Minibinder design against a Thalassomonas flagellar brake protein

An arginine in a target loop, with a glutamate close by, marks one edge of this site on the flagellar brake protein from Thalassomonas. The rest is mostly strand surface, where nonpolar side chains lie among basic ones. The binder is a helical miniprotein of 69 residues. All structures and effects described here come from computation, with none measured by experiment.

Target sequence: MNIATLSGEKGLLLLPVNAHVVLNIHLSAALNEKLKSVYIGKQPKSALLFQMPAKVKHAALLQEGHIATVRAVSMEGEGAILAFNTTILRFYSPPFAMIATTIPDKVQLKLIRNEPRFKLEMTAEVARQACKVQGWLEDISCNGCCFCCPLLPQELKSDRVTILLKESETSQQYQLVGRVKNYRNVKNYDYIGISFEDNSKEMIQQLLQSIILKGSRDF

Starting binder: MSEEEEELFGITEEDLEDFRNVMELIARELGYDMDNDKNYIEFFQFRLLNFELKGEELFEGFREYLESQ

A model of the two together, with the target as the first chain:
């Protein structure tokens, strides 16, 4: 499963000023107005502001109080679509042609790839029984990762392994369990592909959410 | 994906299948590396913003988009 829910405050960190969005305004039970717009910014604790497009097909039907769904692509990592419901507060005429909406309580994220792989250089330890090795992850997805080190012990080239990860900024630790699926040696480095076990799914989801949120600090 | 999730994100399972098929066509016909995260995200953003385009129209639309860059 590749959908996460964030608070409105945290989720909006993934929506930068000038981001292109789709506003889907629900005009009636059977009619929507989909608008290509741009996120202008947030008035804290009050409203979100979006560009009012120059041409609107059902302009006469627009009114305050309509529910709208906002959708955008987060450009961080391997990408996610973000979406939230909001309420239209006001339409502004030129020269400040804008749409104001409520600030959402929550934002939902869906990873764009069916099995997105996040390229990273996160340090890691892979272990089996008493055998341990330090290295790094080349990538990670909801189903697996690629681990690299200079010299991989024979005991770690197959079977079940434990992967320990530590975030440098938070010192948050993650412990994952997987099975080695492949091994290769390239230019003095050993690489193993590891497929995660189902019992690690929740921790993997937390880790992937953390990776996505780290990408939002430039907002 | 549940019907509620499809409604929220504006993407059905049929849409994802179409997206994947067009993505493969873009990779083959245009030589555009879809394993590159930037390229994949750019195509997905194009698809989101041009929500009326599907199949061949989506392929042609993105080709024209790339040529205009």
């Amino acid at each position: 499963m590749n959908i996460a829910t964030l608070s409105g405050e945290k989720g909006l960190l993934l929506l930068p000023v000038n981001a292109h969005v789709v506003l889907n305004i629900h005009l009636s039970a059977a009619l929507n107005e989909k608008l290509k717009s741009v996120y202008i910014g947030k008035q804290p604790k009050s409203a979100l502001l979006f560009q009012m497009p120059a041409k609107v097909k059902h302009a006469a039907l627009l009114q305050e109080g309509h529910i709208a769904t906002v959708r955008a692509v987060s450009m961080e990592g391997e990408g996610a679509i973000l979406a939230f419901n909001t309420t239209i507060l006001r339409f502004y005429s030129p020269p400040f042609a804008m749409i104001a909406t409520t600030i959402p309580d929550k934002v939902q994220l869906k990873l764009i790839r069916n099995e997105p792989r996040f390229k990273l250089e996160m340090t890691a330890e892979v272990a089996r029984q008493a055998c341990k090795v330090q290295g790094w992850l080349e990538d990670i997805s909801c189903n697996g990762c690629c681990f690299c080190c200079p010299l991989l012990p024979q005991e770690l080239k197959s079977d079940r392994v434990t992967i320990l990860l530590k975030e440098s900024e938070t010192s948050q630790q993650y412990q994952l369990v997987g099975r080695v699926k492949n091994y290769r040696n390239v230019k003095n480095y050993d690489y193993i592909g590891i497929s995660f076990e189902d019992n690690s799914k929740e921790m993997i989801q937390q880790l992937l959410q953390s990776i996505i949120l780290k990408g939002s600090r430039d907002f | 994906m549940s019907e509620e999730e499809e409604e929220l994100f504006g993407i059905t399972e049929e849409d994802l299948e179409d997206f994947r098929n067009v993505m493969e066509l873009i990779a083959r016909e245009l030589g555009y590396d879809m394993d590159n995260d930037k390229n994949y995200i750019e195509f997905f953003q194009f698809r989101l913003l041009n929500f009326e385009l599907k199949g061949e129209e989506l392929f042609e639309g993105f080709r024209e988009y790339l040529e205009s860059q």

Changes are numbered on the binder, and target residues are marked as such. Each design is compared with the parent sequence, the best one up to that point.

Design 1. M1F/D35L ranks lower than the parent sequence. At the N-terminus, F1 lies against target K110 just as methionine does. Loop position 35 trades a glancing approach to target R113 and K119 for equally faint contacts elsewhere. Binder hydrogen bonds from M34 to target R113 and from N50 to target K36 disappear, so the added nonpolar surface seems to buy little.

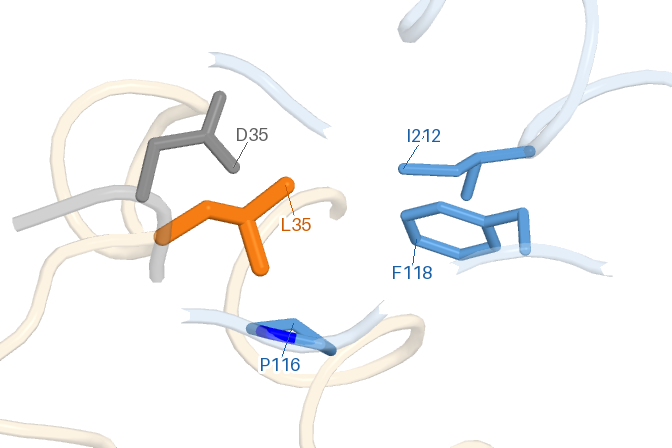
D35L near target P116, F118 and I212, with the old binder overlaid on the new pose (old side chain gray, new orange, target residues blue). In every panel, a dashed line is a polar contact in that particular model; the description keeps to bonds found in a majority of the models.

Design 2. F9V/L16I/F51W is predicted to be deleterious. In helix 1, F9 reaches target I3, I81, A83, Q108, L109 and K110, but valine retains only I81 and K110 of these. I16 in helix 2 just grazes target K110, while loop residue W51 adds target K36. The smaller side chain at 9 is a plausible cause, though it is not isolated.

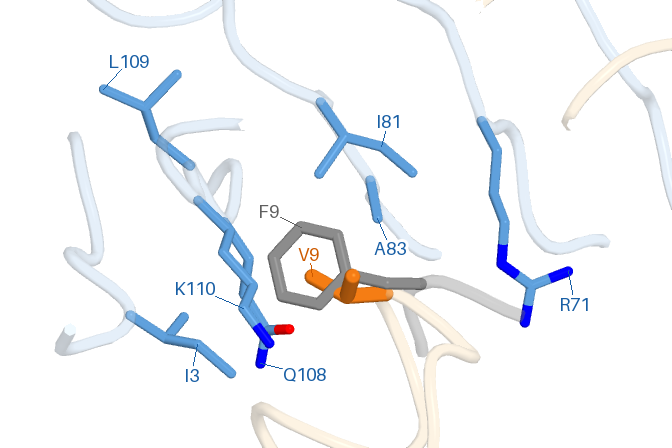
F9V among target I3, I81, A83 and K110.

Design 3. With L8T/R20L/L49K, the binder is far less likely to bind, by the model. No reliable pose emerges. In the parent sequence, L8 covers target A83, F84 and Q108, L49 in helix 3 rests on target H20, and R20 has no lasting contact. Making both leucines polar may weaken two separate patches.

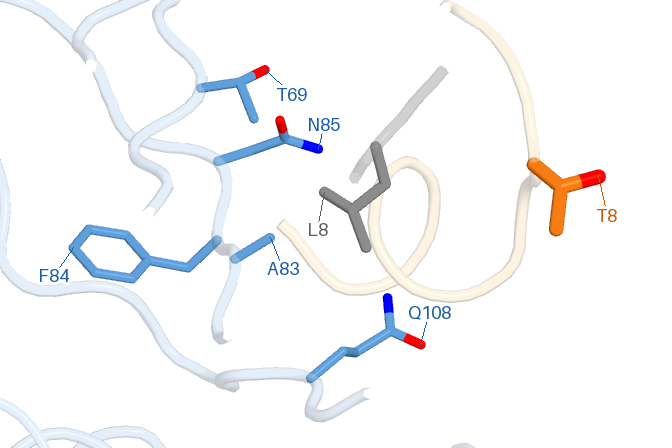
L8T beside target A83, F84 and Q108, with the variant overlaid on the earlier pose.

Design 4. I41K/L49E is a much poorer predicted binder. I41 in helix 3 fits against target M75, E78 and G79, whereas lysine keeps M75 and hydrogen-bonds to the backbone of that loop. E49 loses both target H20 and a backbone hydrogen bond to target K36, and binder N50 lets go of K36 too. The new polar contacts apparently fail to compensate.

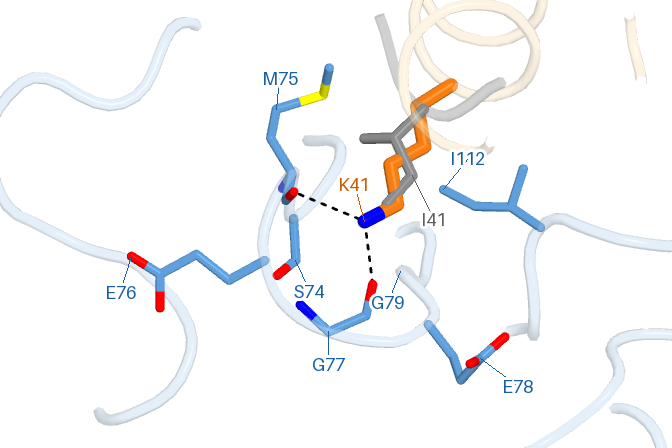
I41K against target M75, G77, E78 and G79.

Design 5. D37I/F51L is expected to hurt. D37 in helix 3 forms a salt bridge with target R113 but sits near the like charge of target E78, and isoleucine replaces both interactions with nonpolar contact. L51 loses the hold that phenylalanine has on target V22 and K34, which may be the greater cost.

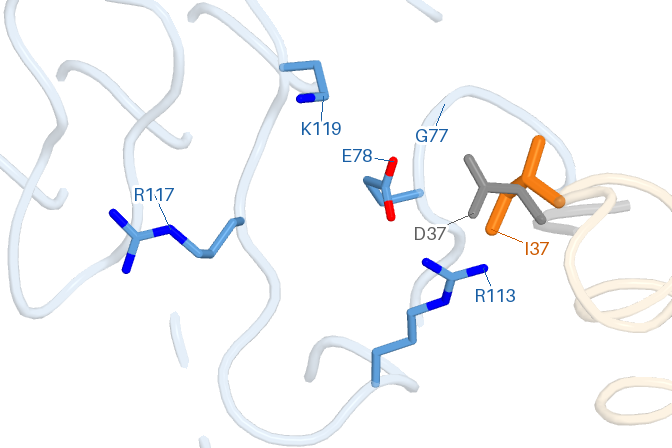
D37I near target E78 and R113.

Design 6. F9M/L48S/N50Q ranks far lower. The model cannot place it convincingly. It removes the F9 ring, the helix 3 leucine that covers target R71, A72 and V73, and the asparagine bonded to target K36. Lost nonpolar packing is a reasonable explanation, but the three effects cannot be separated.

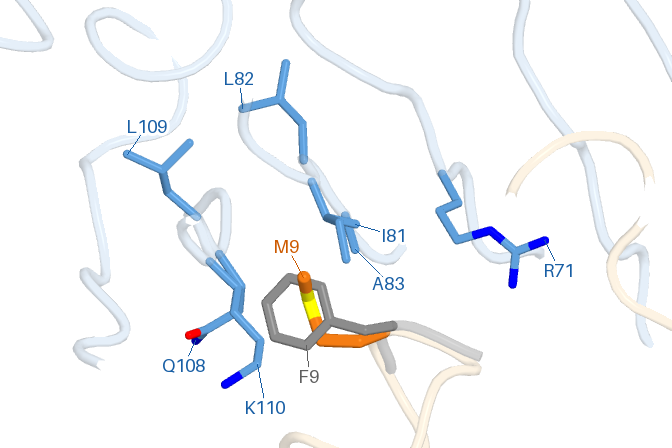
F9M near target I81, A83, Q108 and K110.

Design 7. F44Y/L49N is predicted to be strongly deleterious. Its pose is too uncertain to read. F44 in helix 3 lies on target V73, I81 and I112, a nonpolar patch that may not accommodate a hydroxyl. As in designs 3 and 4, a polar residue also replaces L49.

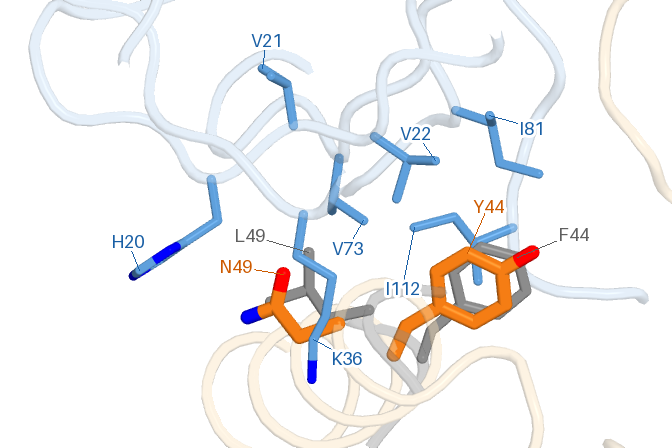
F44Y and L49N with target H20, K36, V73, I81 and I112.

Design 8. M1A/F9I/D37N is a poorer predicted binder. A1 no longer reaches target K110, and I9 misses target A83 and L109. N37 exchanges the salt bridge for hydrogen bonds to target R113 and the backbone of target G77. Branched side chains at 9 seem to cover less than the ring does, although the other changes may contribute.

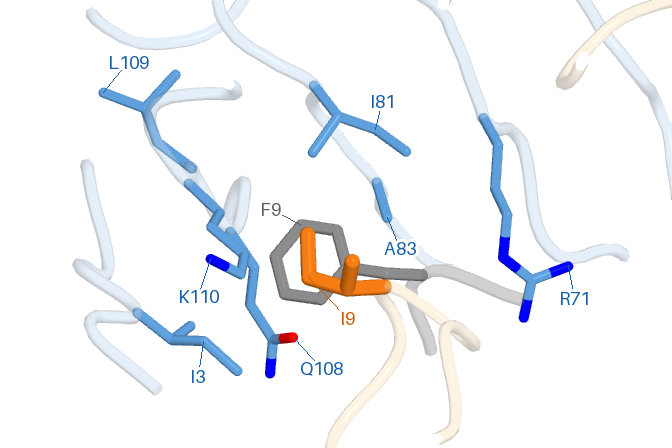
F9I among target I3, I81, Q108 and K110.

Design 9. F51W alone ranks higher and becomes the parent sequence. Tryptophan keeps target V22 and K34 and extends to target K36. Its larger ring probably suits the long aliphatic stems of the two lysines. This suggests that the deficit in design 2 comes from F9V, L16I or both.

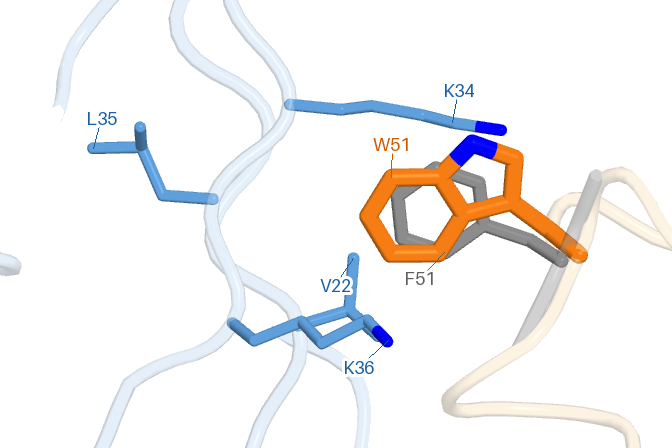
F51W with target V22, K34, L35 and K36.

Design 10. G10Q/L48W is expected to hurt considerably. Q10, in the loop after helix 1, gains hydrogen bonds to target N24 and R71. W48 keeps target V73 and reaches I81 but leaves V22 and A72. Binder E7 and L8 lose their backbone hydrogen bonds to target R71, so added bulk or the loss of a flexible glycine may displace helix 1.

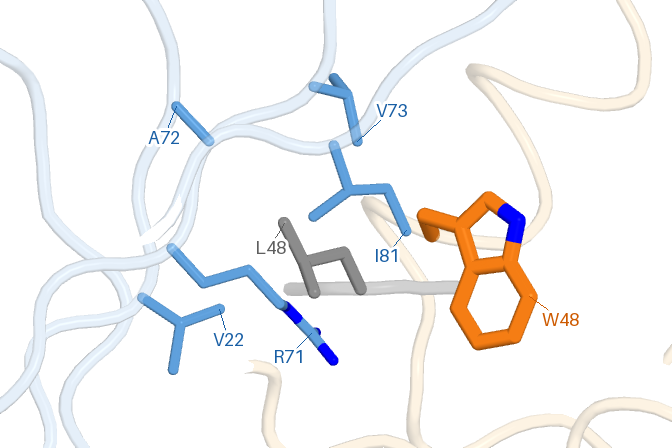
L48W near target V22, R71, V73 and I81.

Design 11. N36D/D37L/F44T is predicted to be neutral, and the parent sequence stays. Loop position 36 remains marginal. L37 touches target E78 without charge repulsion but gives up the salt bridge, and T44 retains only target V73. Binder L16, F19 and R20 now meet target I112, perhaps offsetting the missing ring.

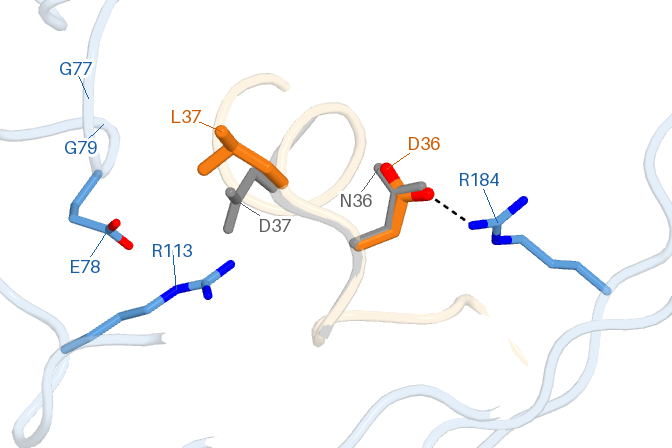
D37L and N36D near target E78 and R113, with the old binder overlaid on the new pose.

Design 12. Y40E on its own ranks far lower. Y40 in helix 3 lies against target I112 and R113, but glutamate keeps only I112 and forms no salt bridge. Backbone hydrogen bonds from binder F9 to target R71 and from binder M34 to target R113 also go. With binder D37 one turn away and target E78 near it, the region may be too acidic.

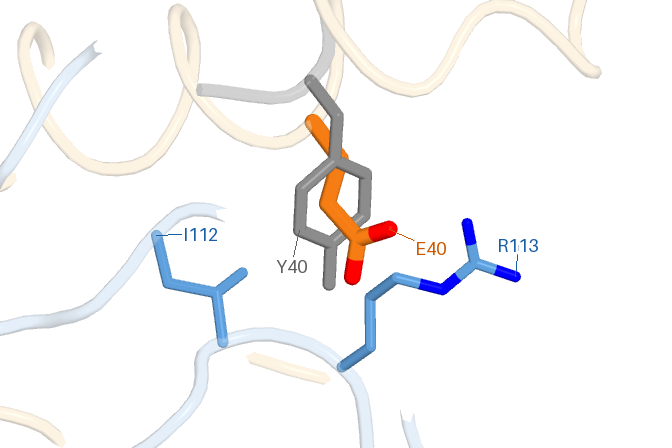
Y40E beside target I112 and R113.

Design 13. Q45E ranks about level with the parent sequence and is not kept. Both side chains touch target V73 and M75 from helix 3. The contact probably relies on their similar stems, with little regard for charge.

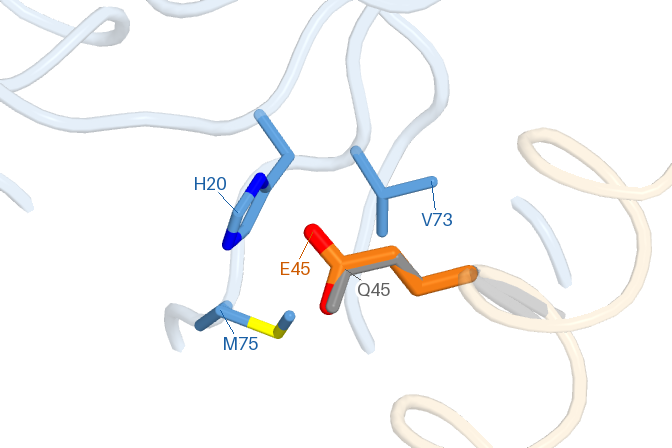
Q45E near target H20, V73 and M75.

Design 14. L8F/Y40M is about as likely to bind as the parent sequence, by the model, and is not carried forward. F8 adds target T69 and N85 to the leucine's contacts, and M40 preserves target I112 and R113. Binder N50 loses its hydrogen bond to target K36. The pair appears tolerated, though opposing effects could cancel.

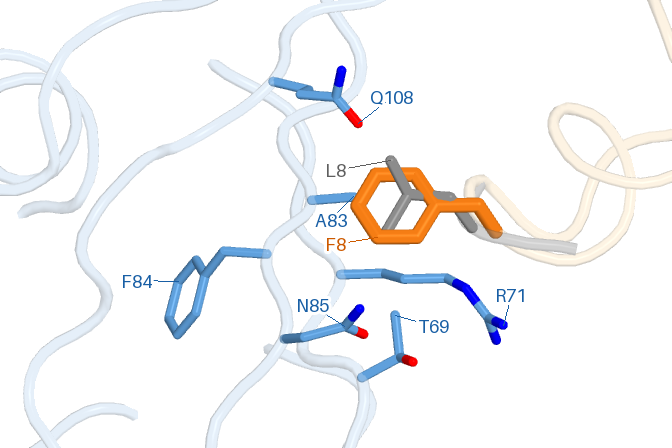
L8F among target T69, A83, F84, N85 and Q108.

Design 15. D37L/Y40E is predicted to be beneficial and becomes the parent sequence. L37 rests against target E78 and R113, while E40 contacts target I112 and takes over the salt bridge to R113. Only D37L separates this from design 12, so the value of E40 depends on its neighbor. Moving the acid one turn along the helix probably preserves the charge pair while easing repulsion.

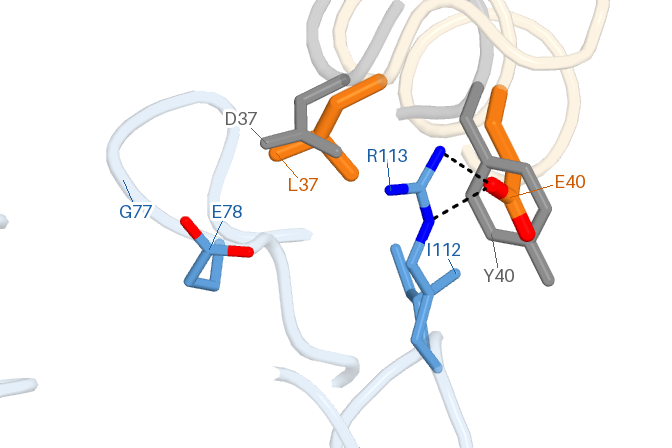
D37L and Y40E with target E78, I112 and R113.

Design 16. F19M/F44T/L48V ranks higher, and all three changes are kept. M19 in helix 2, like the phenylalanine, has no persistent target contact. T44 holds target I81 and I112, and V48 shifts to target V73 and I81, leaving V22, R71 and A72. Binder N50 regains target K36, and binder W51 adds target L35. Smaller side chains may let helix 3 settle better, but no single change can be credited.

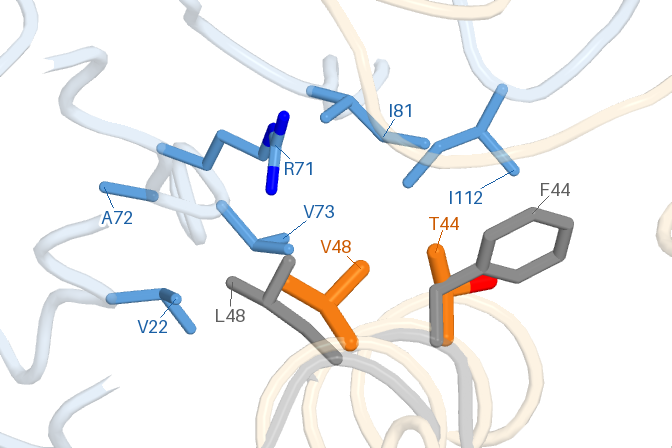
L48V and F44T near target V73, I81 and I112.

Design 16 is the best overall and ranks far above the start, with a confidently predicted interface. It carries F19M/D37L/Y40E/F44T/L48V/F51W.

Final binder: MSEEEEELFGITEEDLEDMRNVMELIARELGYDMDNLKNEIEFTQFRVLNWELKGEELFEGFREYLESQ

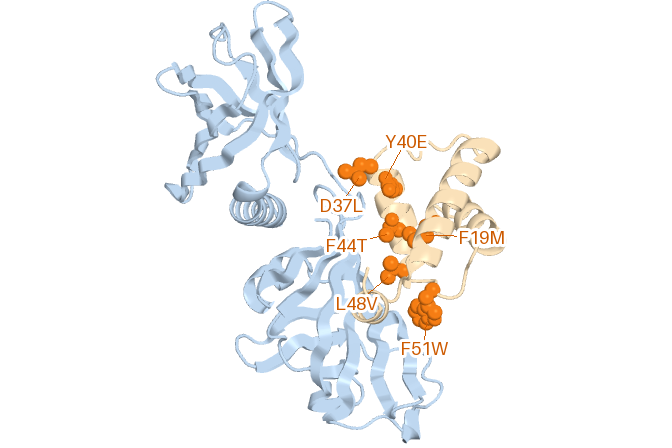
The final complex, with the target pale blue, the binder pale orange and side chains that differ from the start as orange spheres.

On the target strands, the predictions favor a large nonpolar residue at binder position 8 and phenylalanine at 9, with backbone hydrogen bonds from helix 1 to target R71. They favor tryptophan at 51 against target V22, K34 and K36, the only gain traced to a lone change. Near target R113, they prefer leucine at 37 paired with glutamate at 40. Compact threonine at 44 and valine at 48 suit target V73, I81 and I112 in the final combination, while 45 accepts glutamine or glutamate.

The clearest thing to avoid is having acids at both 37 and 40. Designs with a smaller or nonaromatic residue at 9, lysine in place of I41, serine or tryptophan at 48, or a polar residue in place of L49 also rank lower, though each carries other changes as well.